The starting design was a 112-residue nanobody (VHH) modelled against ClpS, the ATP-dependent Clp protease adapter protein, from Nitrospirota. All structures and outcomes here were predicted by computation, and none rests on a binding measurement.

Target sequence: MTPLLLPDTRIESREDSQIEQIPLYKIIFLNDDVTTMDFVVKILILVFKREKMTAVRLMLDVHHNGSAVVDVMPLEQAEFRQQQTHSMARKAGYPLRCIIEPA

Starting nanobody: EVQLVESGGGLVQAGGSLRLSCVASGITIGDGALAWYRQPPGNERDWVATIYEDVTLYADSVKGRFTVSRDNAKNTLYLQMNSLEPEDTATYYCWDYRRKIWGQGTLVTVSS

This is the structural model for those sequences.
């Protein structure tokens, strides 16, 4: 008996490329009474690549609400940016904290 | 001694205009971050406007009516308030983000 099923030879589009569910994480800046507005804006521009107007708006959100989500990215990237932020803050003498939560 | 002193408040009819000033002494305000806040009678202090370098941001309730600016030669922050409404009645304060200091406030009363 010969198997009658043959591989499908149709030319297919790339629609079955992997659709990965990449979990995303929020990066949340926490307000404190020591870190200056200038420093927070600098971090948002240098580390998170935010445009200046957006960085200022995010800093105001942190100031007014106690915290704000400043970006969303995969966990490994979020952890890298968090470490970068904390390292730069501590070197400059600031207690700035950011935390990571599932999006 | 670092000090912020507001002036220019007063009584004005609805639809009118006022310009508030906040003069800094003991520091040069330069391009630093400064803001206007206001406290309506019996309410919490609300954000009005912020200036930081060439960026200005406004609360939705004042957008299009108020303009924040500064004059570095006079070391002064301004708030131009146009088309005033009774809801704009408040004590207006300037705020220095870097030094975390308030001015004493200037009262604005808008009558109907």
């Amino acid at each position: 008996m010969t198997p009658l099923l043959l591989p499908d030879t149709r030319i297919e589009s790339r629609e079955d490329s992997q659709i990965e569910q990449i979990p995303l994480y929020k990066i949340i800046f926490l307000n404190d009474d020591v870190t200056t507005m200038d420093f927070v804006v600098k971090i948002l521009i240098l580390v998170f690549k935010r445009e200046k107007m957006t960085a200022v708006r995010l800093m105001l959100d942190v100031h007014h609400n106690g915290s704000a989500v400043v970006d969303v990215m995969p966990l490994e990237q979020a952890e890298f940016r968090q470490q970068q932020t904390h390292s730069m803050a501590r070197k400059a003498g600031y207690p700035l904290r950011c935390i990571i939560e599932p999006a | 001694e670092v000090q912020l002193v507001e002036s220019g408040g007063g009584l004005v009819q609805a639809g009118g205009s006022l310009r508030l000033s906040c003069v800094a002494s003991g520091i040069t305000i330069g391009d630093g971050a400064l803001a206007w806040y206001r406290q309506p009678p019996g309410n919490e202090r609300d954000w009005v406007a912020t200036i930081y370098e060439d960026v200005t941001l406004y609360a939705d309730s004042v957008k299009g009516r108020f303009t924040v600016s500064r004059d570095n030669a006079k070391n002064t922050l301004y708030l131009q308030m146009n088309s005033l409404e009774p809801e704009d009645t408040a004590t207006y304060y300037c705020w220095d983000y870097r030094r975390k200091i308030w001015g004493q406030g200037t009262l604005v009363t808008v009558s109907s």

Numbering is sequential along each chain and follows no antibody scheme. The nanobody sat on a largely helical face of ClpS. Its CDR2 lay against the target's D38, V41, K52, V56, R57 and L60, while framework residues Y37 and W47 covered the target's L60, H63 and H64. CDR1 and CDR3 met at the target's M37, and CDR3 also reached its D38, L60 and H63.

## Round 1: I29->V

Binder I29, in CDR1, had no stable contact with the target. Trimming it to valine left the modelled interface essentially unchanged. V29 made no lasting contact either, and the starting design remained the working design.

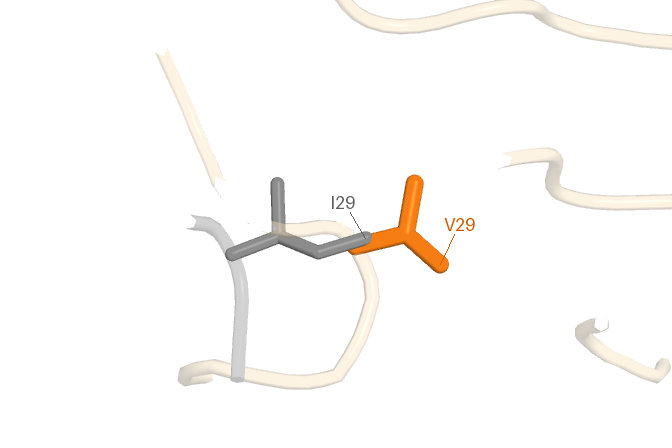
I29->V, with no target residue near enough to draw; in the close-ups the old side chain is gray, the new one orange and target residues blue. Here and below, any dashes link polar atoms that lie close in one sampled model; the text goes by what most predictions agree on, which may be fewer bonds.

## Round 2: D54->E

In CDR2, binder D54 formed a salt bridge with target K52. With glutamate there, the modelled interface held level. E54 kept the bridge and also rested against the lysine, suggesting that either length of acid would serve. D54 stayed.

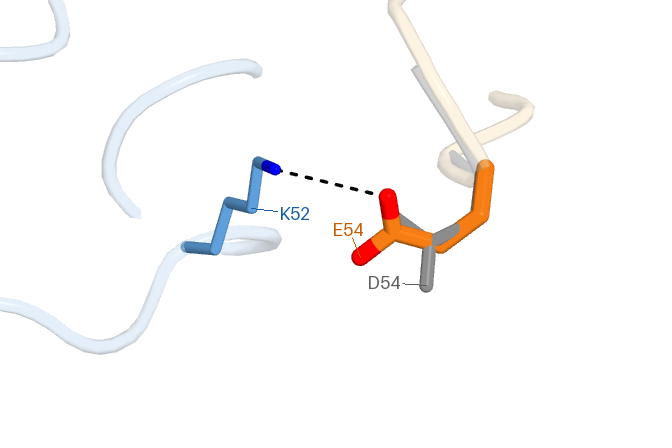
D54->E beside target K52.

## Round 3: D54->I

This substitution replaced the same partner of target K52 with a branched hydrocarbon. The modelled interface deteriorated. I54 found no regular contact, and neighbouring binder E53 stopped packing against K52. Losing the charge attraction was the likely cost, and the substitution was dropped.

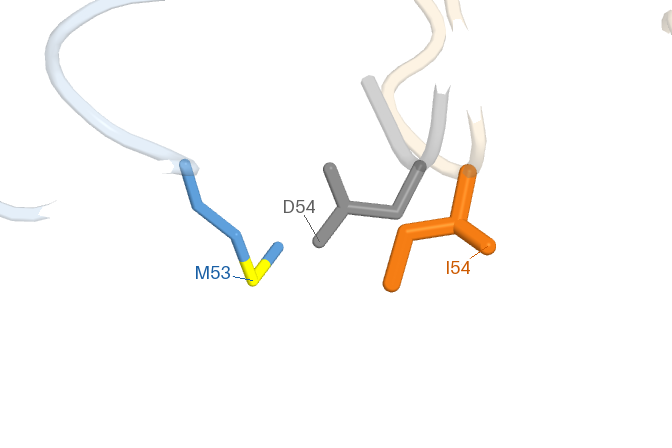
D54->I with target M53, the old binder overlaid on the new pose.

## Round 4: T50->R

Binder T50, in CDR2, lay against target L60. Arginine made the modelled interface deteriorate sharply, and it was not kept. No reliable pose emerged, so there were no new contacts to read. A long, charged side chain probably could not be accommodated beside the leucine.

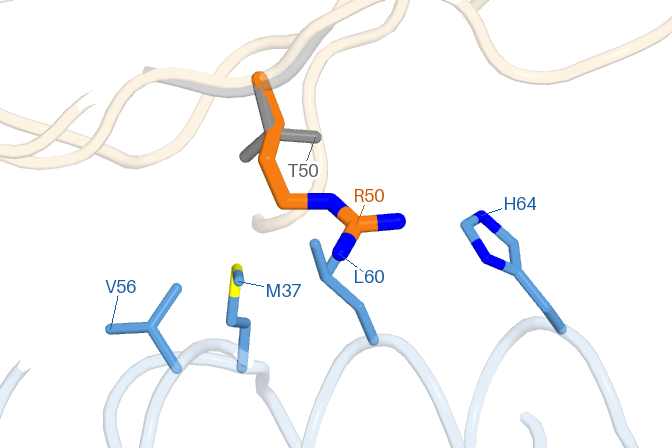
T50->R overlaid on the earlier design's pose, with target M37, V56, L60 and H64.

## Round 5: T50->V

Valine swapped the hydroxyl of binder T50 for a methyl group next to target L60. The modelled interface fared about the same. V50 still touched L60, while binder L57 traded that leucine for target M53 and binder E53 lost its packing on target K52. Compact size seemed to matter more than the hydroxyl, and T50 was retained.

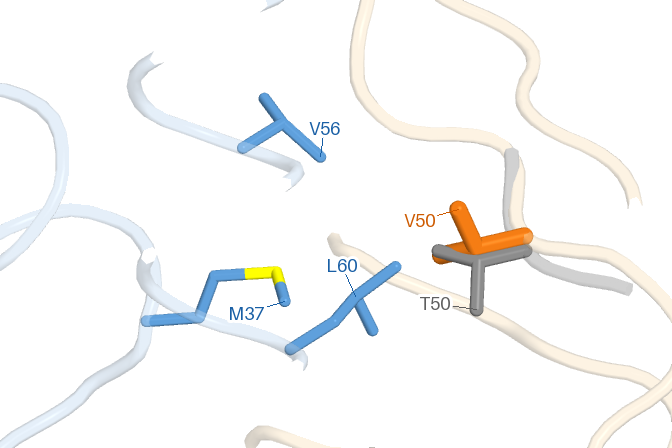
T50->V with target M37, V56 and L60.

## Round 6: D31->S

Binder D31, in CDR1, had no consistent partner on ClpS. Serine made no real difference to the modelled interface. It also stayed clear of the target, and the working design was left alone.

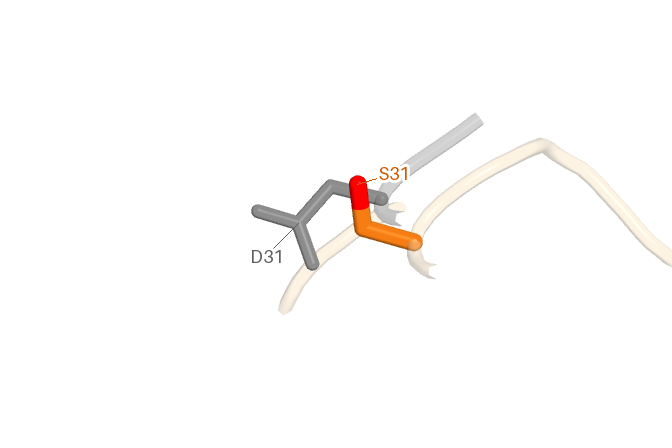
D31->S, with no target residue within drawing range.

## Round 7: E53->D

Binder E53, in CDR2, both leaned on target K52 and formed a salt bridge with it. Shortening it to aspartate improved the modelled interface, and D53 entered the working design. The contacts were the same, so they did not explain the gain. Possibly the shorter acid gave up less flexibility in pairing with the lysine.

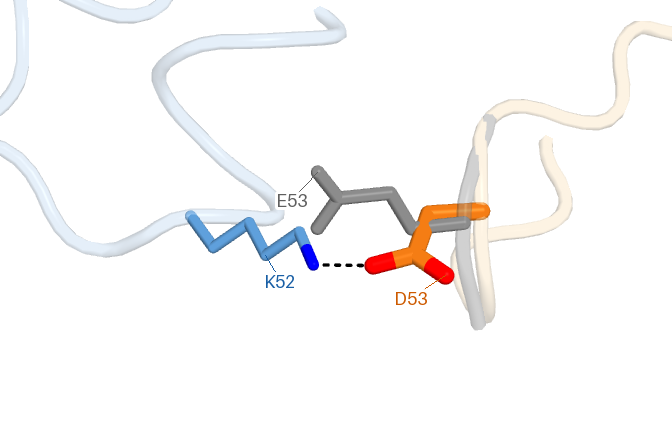
E53->D beside target K52.

## Round 8: Y97->H

In CDR3, binder Y97 spanned target M37, L60 and H63. The modelled interface deteriorated with histidine, so tyrosine stayed. H97 kept M37 and H63 but missed L60, and a hydrogen bond from binder K100 to the backbone of target D33 disappeared. The smaller, more polar ring probably covered this greasy patch less well.

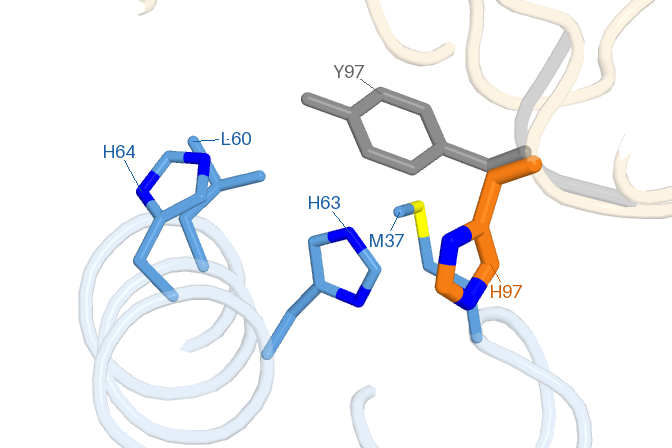
Y97->H with target M37, L60, H63 and H64.

## Round 9: D53->N

Asparagine kept the shape of binder D53 but removed the charge it presented to target K52. A large deterioration of the modelled interface followed, and D53 was retained. N53 had no lasting contact, and binder Y52 no longer packed against target D38. Since both acids had paired with K52, the negative charge appeared to be what held this part of the loop.

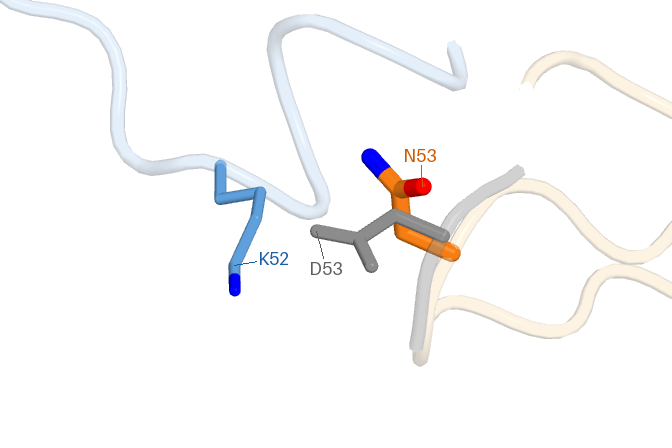
D53->N beside target K52.

## Round 10: T56->I

Binder T56 lay in CDR2 without any stable target contact. With isoleucine the modelled interface improved, and I56 joined D53 in the working design. It did not engage ClpS either, and the only new feature was binder K63 approaching target R57, a like-charge pairing that would hardly help. The contacts left the gain unexplained, though an effect on the loop's own conformation was possible.

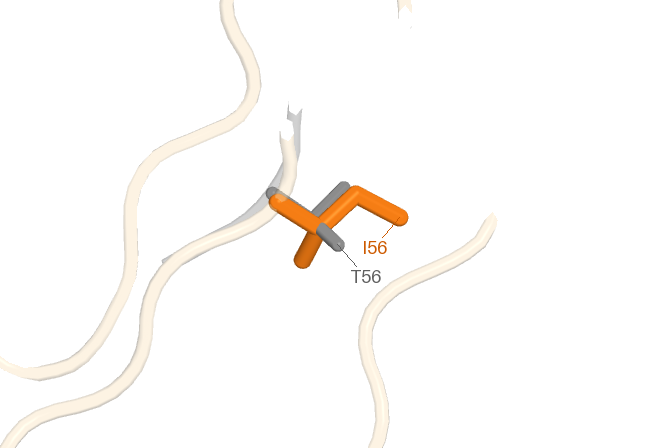
T56->I, with no target residue close enough to show.

## Round 11: Y52->F

Binder Y52, in CDR2, nestled among target M37, D38, V41, K52 and V56 and hydrogen-bonded to D38. Removing its hydroxyl made the modelled interface deteriorate severely. F52 kept all the packing and lost the hydrogen bond, which pointed to that bond as a key anchor. Tyrosine stayed.

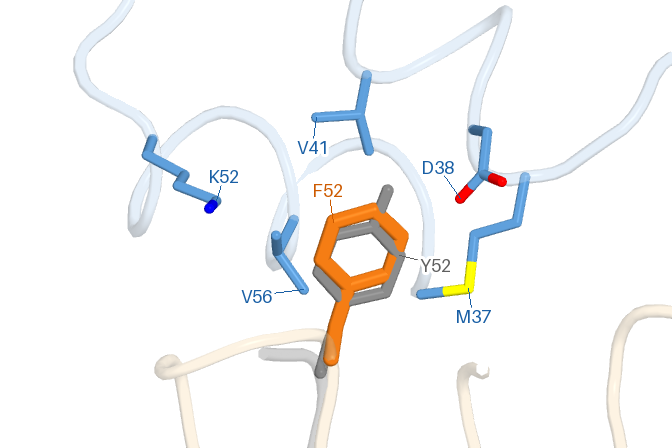
Y52->F among target M37, D38, V41, K52 and V56.

## Round 12: Y97->R

Arginine replaced binder Y97, which at this stage rested on target M37 and L60. The modelled interface deteriorated greatly, and the substitution was discarded. The variant had no dependable pose. Taken with the histidine result, this suggested that the patch preferred a large, mostly nonpolar ring to a polar or charged group.

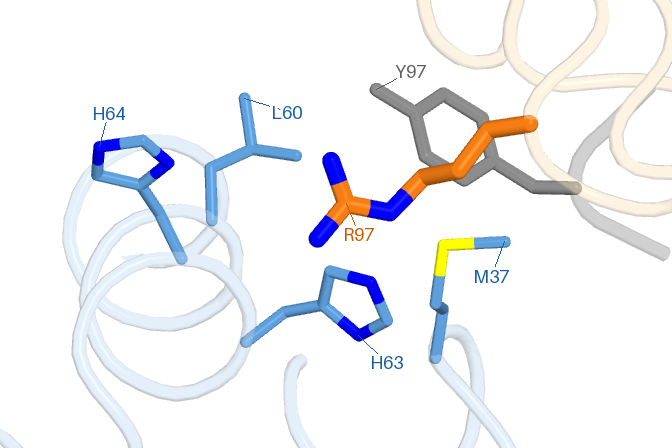
Y97->R with target M37, L60, H63 and H64.

## Round 13: L57->F

Binder L57, in CDR2, sat against target V56, R57 and L60. Phenylalanine brought a steep deterioration in the modelled interface, so leucine remained. F57 kept those neighbours and added target M53, and binder Y97 regained target H63. However, binder W47 lost target L60 and binder Y52 lost target K52, suggesting that the bulkier ring pushed other anchors out of place.

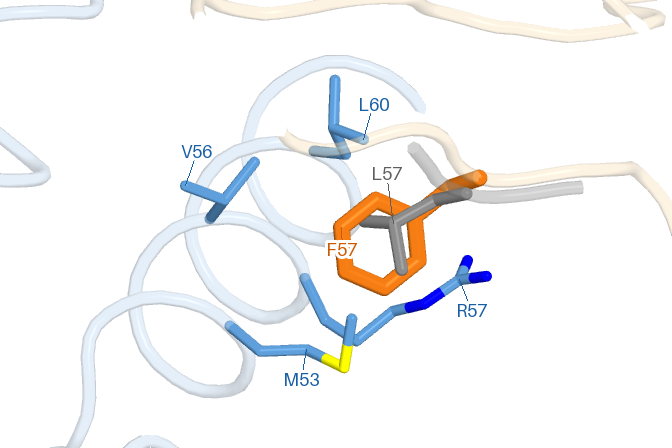
L57->F with target M53, V56, R57 and L60.

## Round 14: A33->L

Binder A33, in CDR1, only grazed target M37. The modelled interface improved with leucine, which was carried forward alongside D53 and I56. L33 packed properly against the methionine, probably filling space that alanine had left empty. Binder K63 also no longer sat close to target R57, which may have helped.

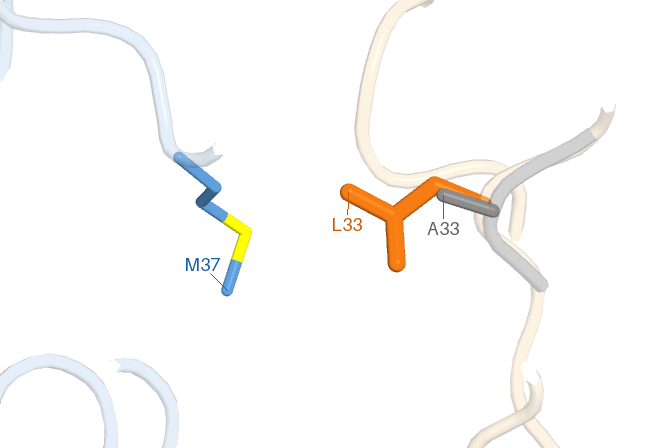
A33->L beside target M37.

## Round 15: R98->Y

In CDR3, binder R98 formed a salt bridge with target D38. On changing it to tyrosine, the modelled interface deteriorated heavily. Y98 hydrogen-bonded to the same aspartate, but a neutral donor apparently could not stand in for the positive charge. The working design kept R98.

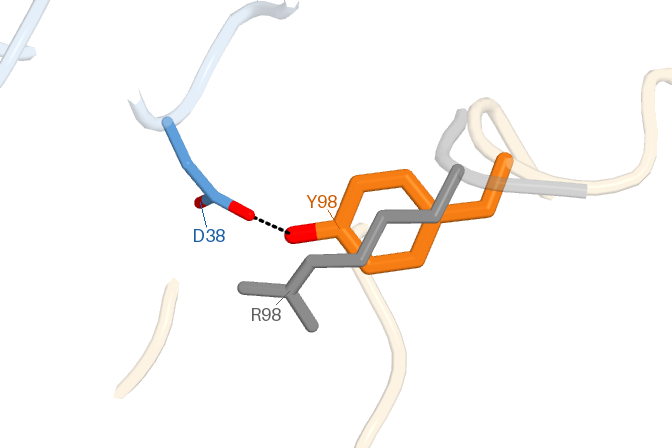
R98->Y beside target D38.

## Round 16: Y52->W

Tryptophan enlarged the ring of binder Y52, which hydrogen-bonded to target D38 and packed against it and target V41, K52 and V56. The modelled interface deteriorated, and Y52 stayed. W52 reached target M59 but lost K52 and the hydrogen bond. Binder Y37 gained packing on target H64, while binder D53 and L57 lost theirs on target K52 and L60, respectively. As with phenylalanine, the missing bond to D38 was a likely cause, perhaps partly offset here by the new packing.

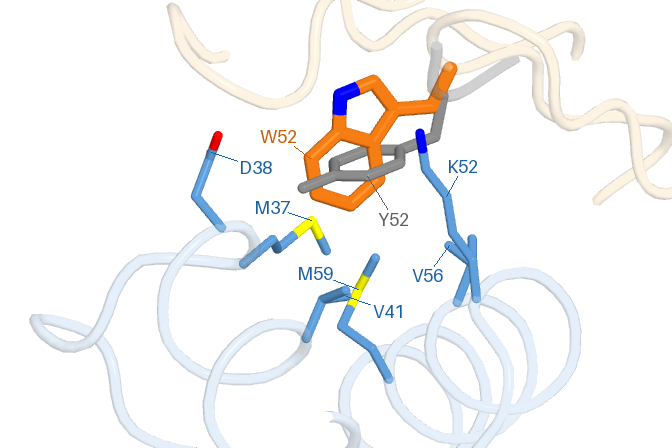
Y52->W with target M37, D38, V41, K52, V56 and M59.

## Round 17: T50->W

Here tryptophan took the place of binder T50 against target L60. The modelled interface deteriorated by a wide margin, and threonine was kept. W50 touched target M37 as well as L60, and binder K63 again approached the like charge of target R57. With valine tolerated and both large residues penalized, crowding was the most plausible explanation.

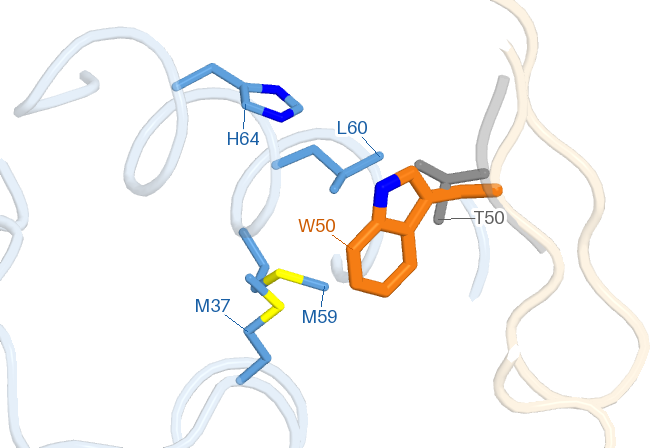
T50->W with target M37, M59, L60 and H64.

## Round 18: V55->I

Binder V55, in CDR2, contacted target K52, M53 and V56. Isoleucine left the modelled interface much as it was. I55 had the same neighbours, although the salt bridge from binder D54 to target K52 lapsed. The extra carbon offered no apparent net benefit, so V55 remained.

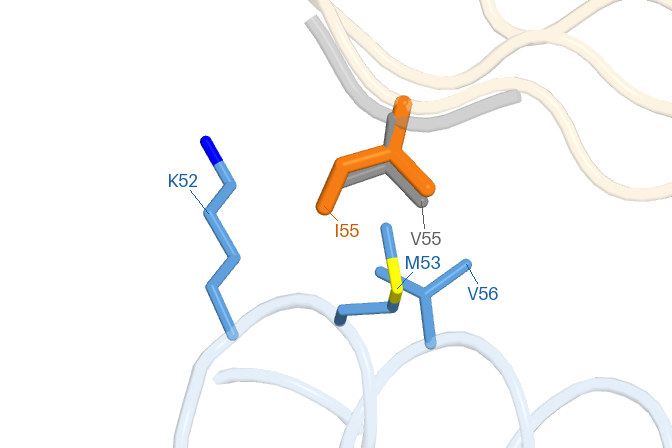
V55->I with target K52, M53 and V56.

## Round 19: D54->F

Phenylalanine replaced binder D54, which still paired with target K52 in the working design. The modelled interface deteriorated, and the substitution was not adopted. F54 had no stable contact, and binder D53 stopped packing against K52. This echoed the isoleucine result and suggested a preference for an acid here, even though the bridge itself had lapsed without net cost in round 18.

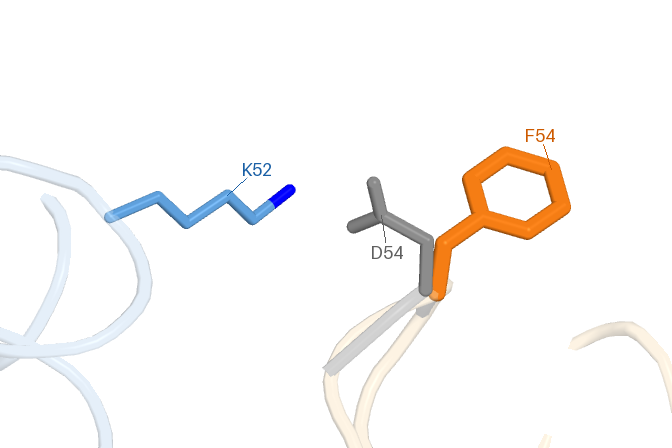
D54->F beside target K52.

## The resulting design and what ClpS wants

The best design overall was the one from round 14, carrying A33->L + E53->D + T56->I. Its modelled interface was greatly improved over the start and was predicted with confidence.

Final nanobody: EVQLVESGGGLVQAGGSLRLSCVASGITIGDGLLAWYRQPPGNERDWVATIYDDVILYADSVKGRFTVSRDNAKNTLYLQMNSLEPEDTATYYCWDYRRKIWGQGTLVTVSS

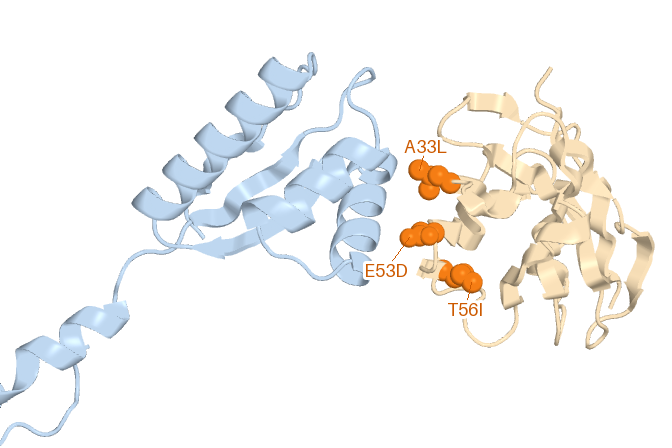
The whole final complex, with the target pale blue, the binder pale orange and the side chains that differ from the start as orange spheres.

The predictions favored specific polar partners for the target's D38 and K52. D38 was best served by a tyrosine hydroxyl at binder position 52 and a positive charge from binder R98. K52 called for acids at binder positions 53 and 54, with aspartate preferred at 53 and either acid accepted at 54.

Around the target's M37, V56 and L60, the predictions favored nonpolar packing of the right size. On the binder, that meant leucine at 33 and 57, tyrosine at 97, threonine or valine at 50, and valine or isoleucine at 55. Framework Y37 and W47 stayed against target H64 but were never varied. Among binder positions without direct contact, isoleucine was favored at 56 for unclear reasons, while the substitutions at 29 and 31 made little difference.

The predictions argued against neutralizing binder positions 53, 54 or 98, removing the hydroxyl at 52, placing histidine or arginine at 97, and adding bulk at 50 or 57. A larger side chain paid off in the model where alanine had scarcely reached target M37, whereas added size at already well-packed positions was neutral at best.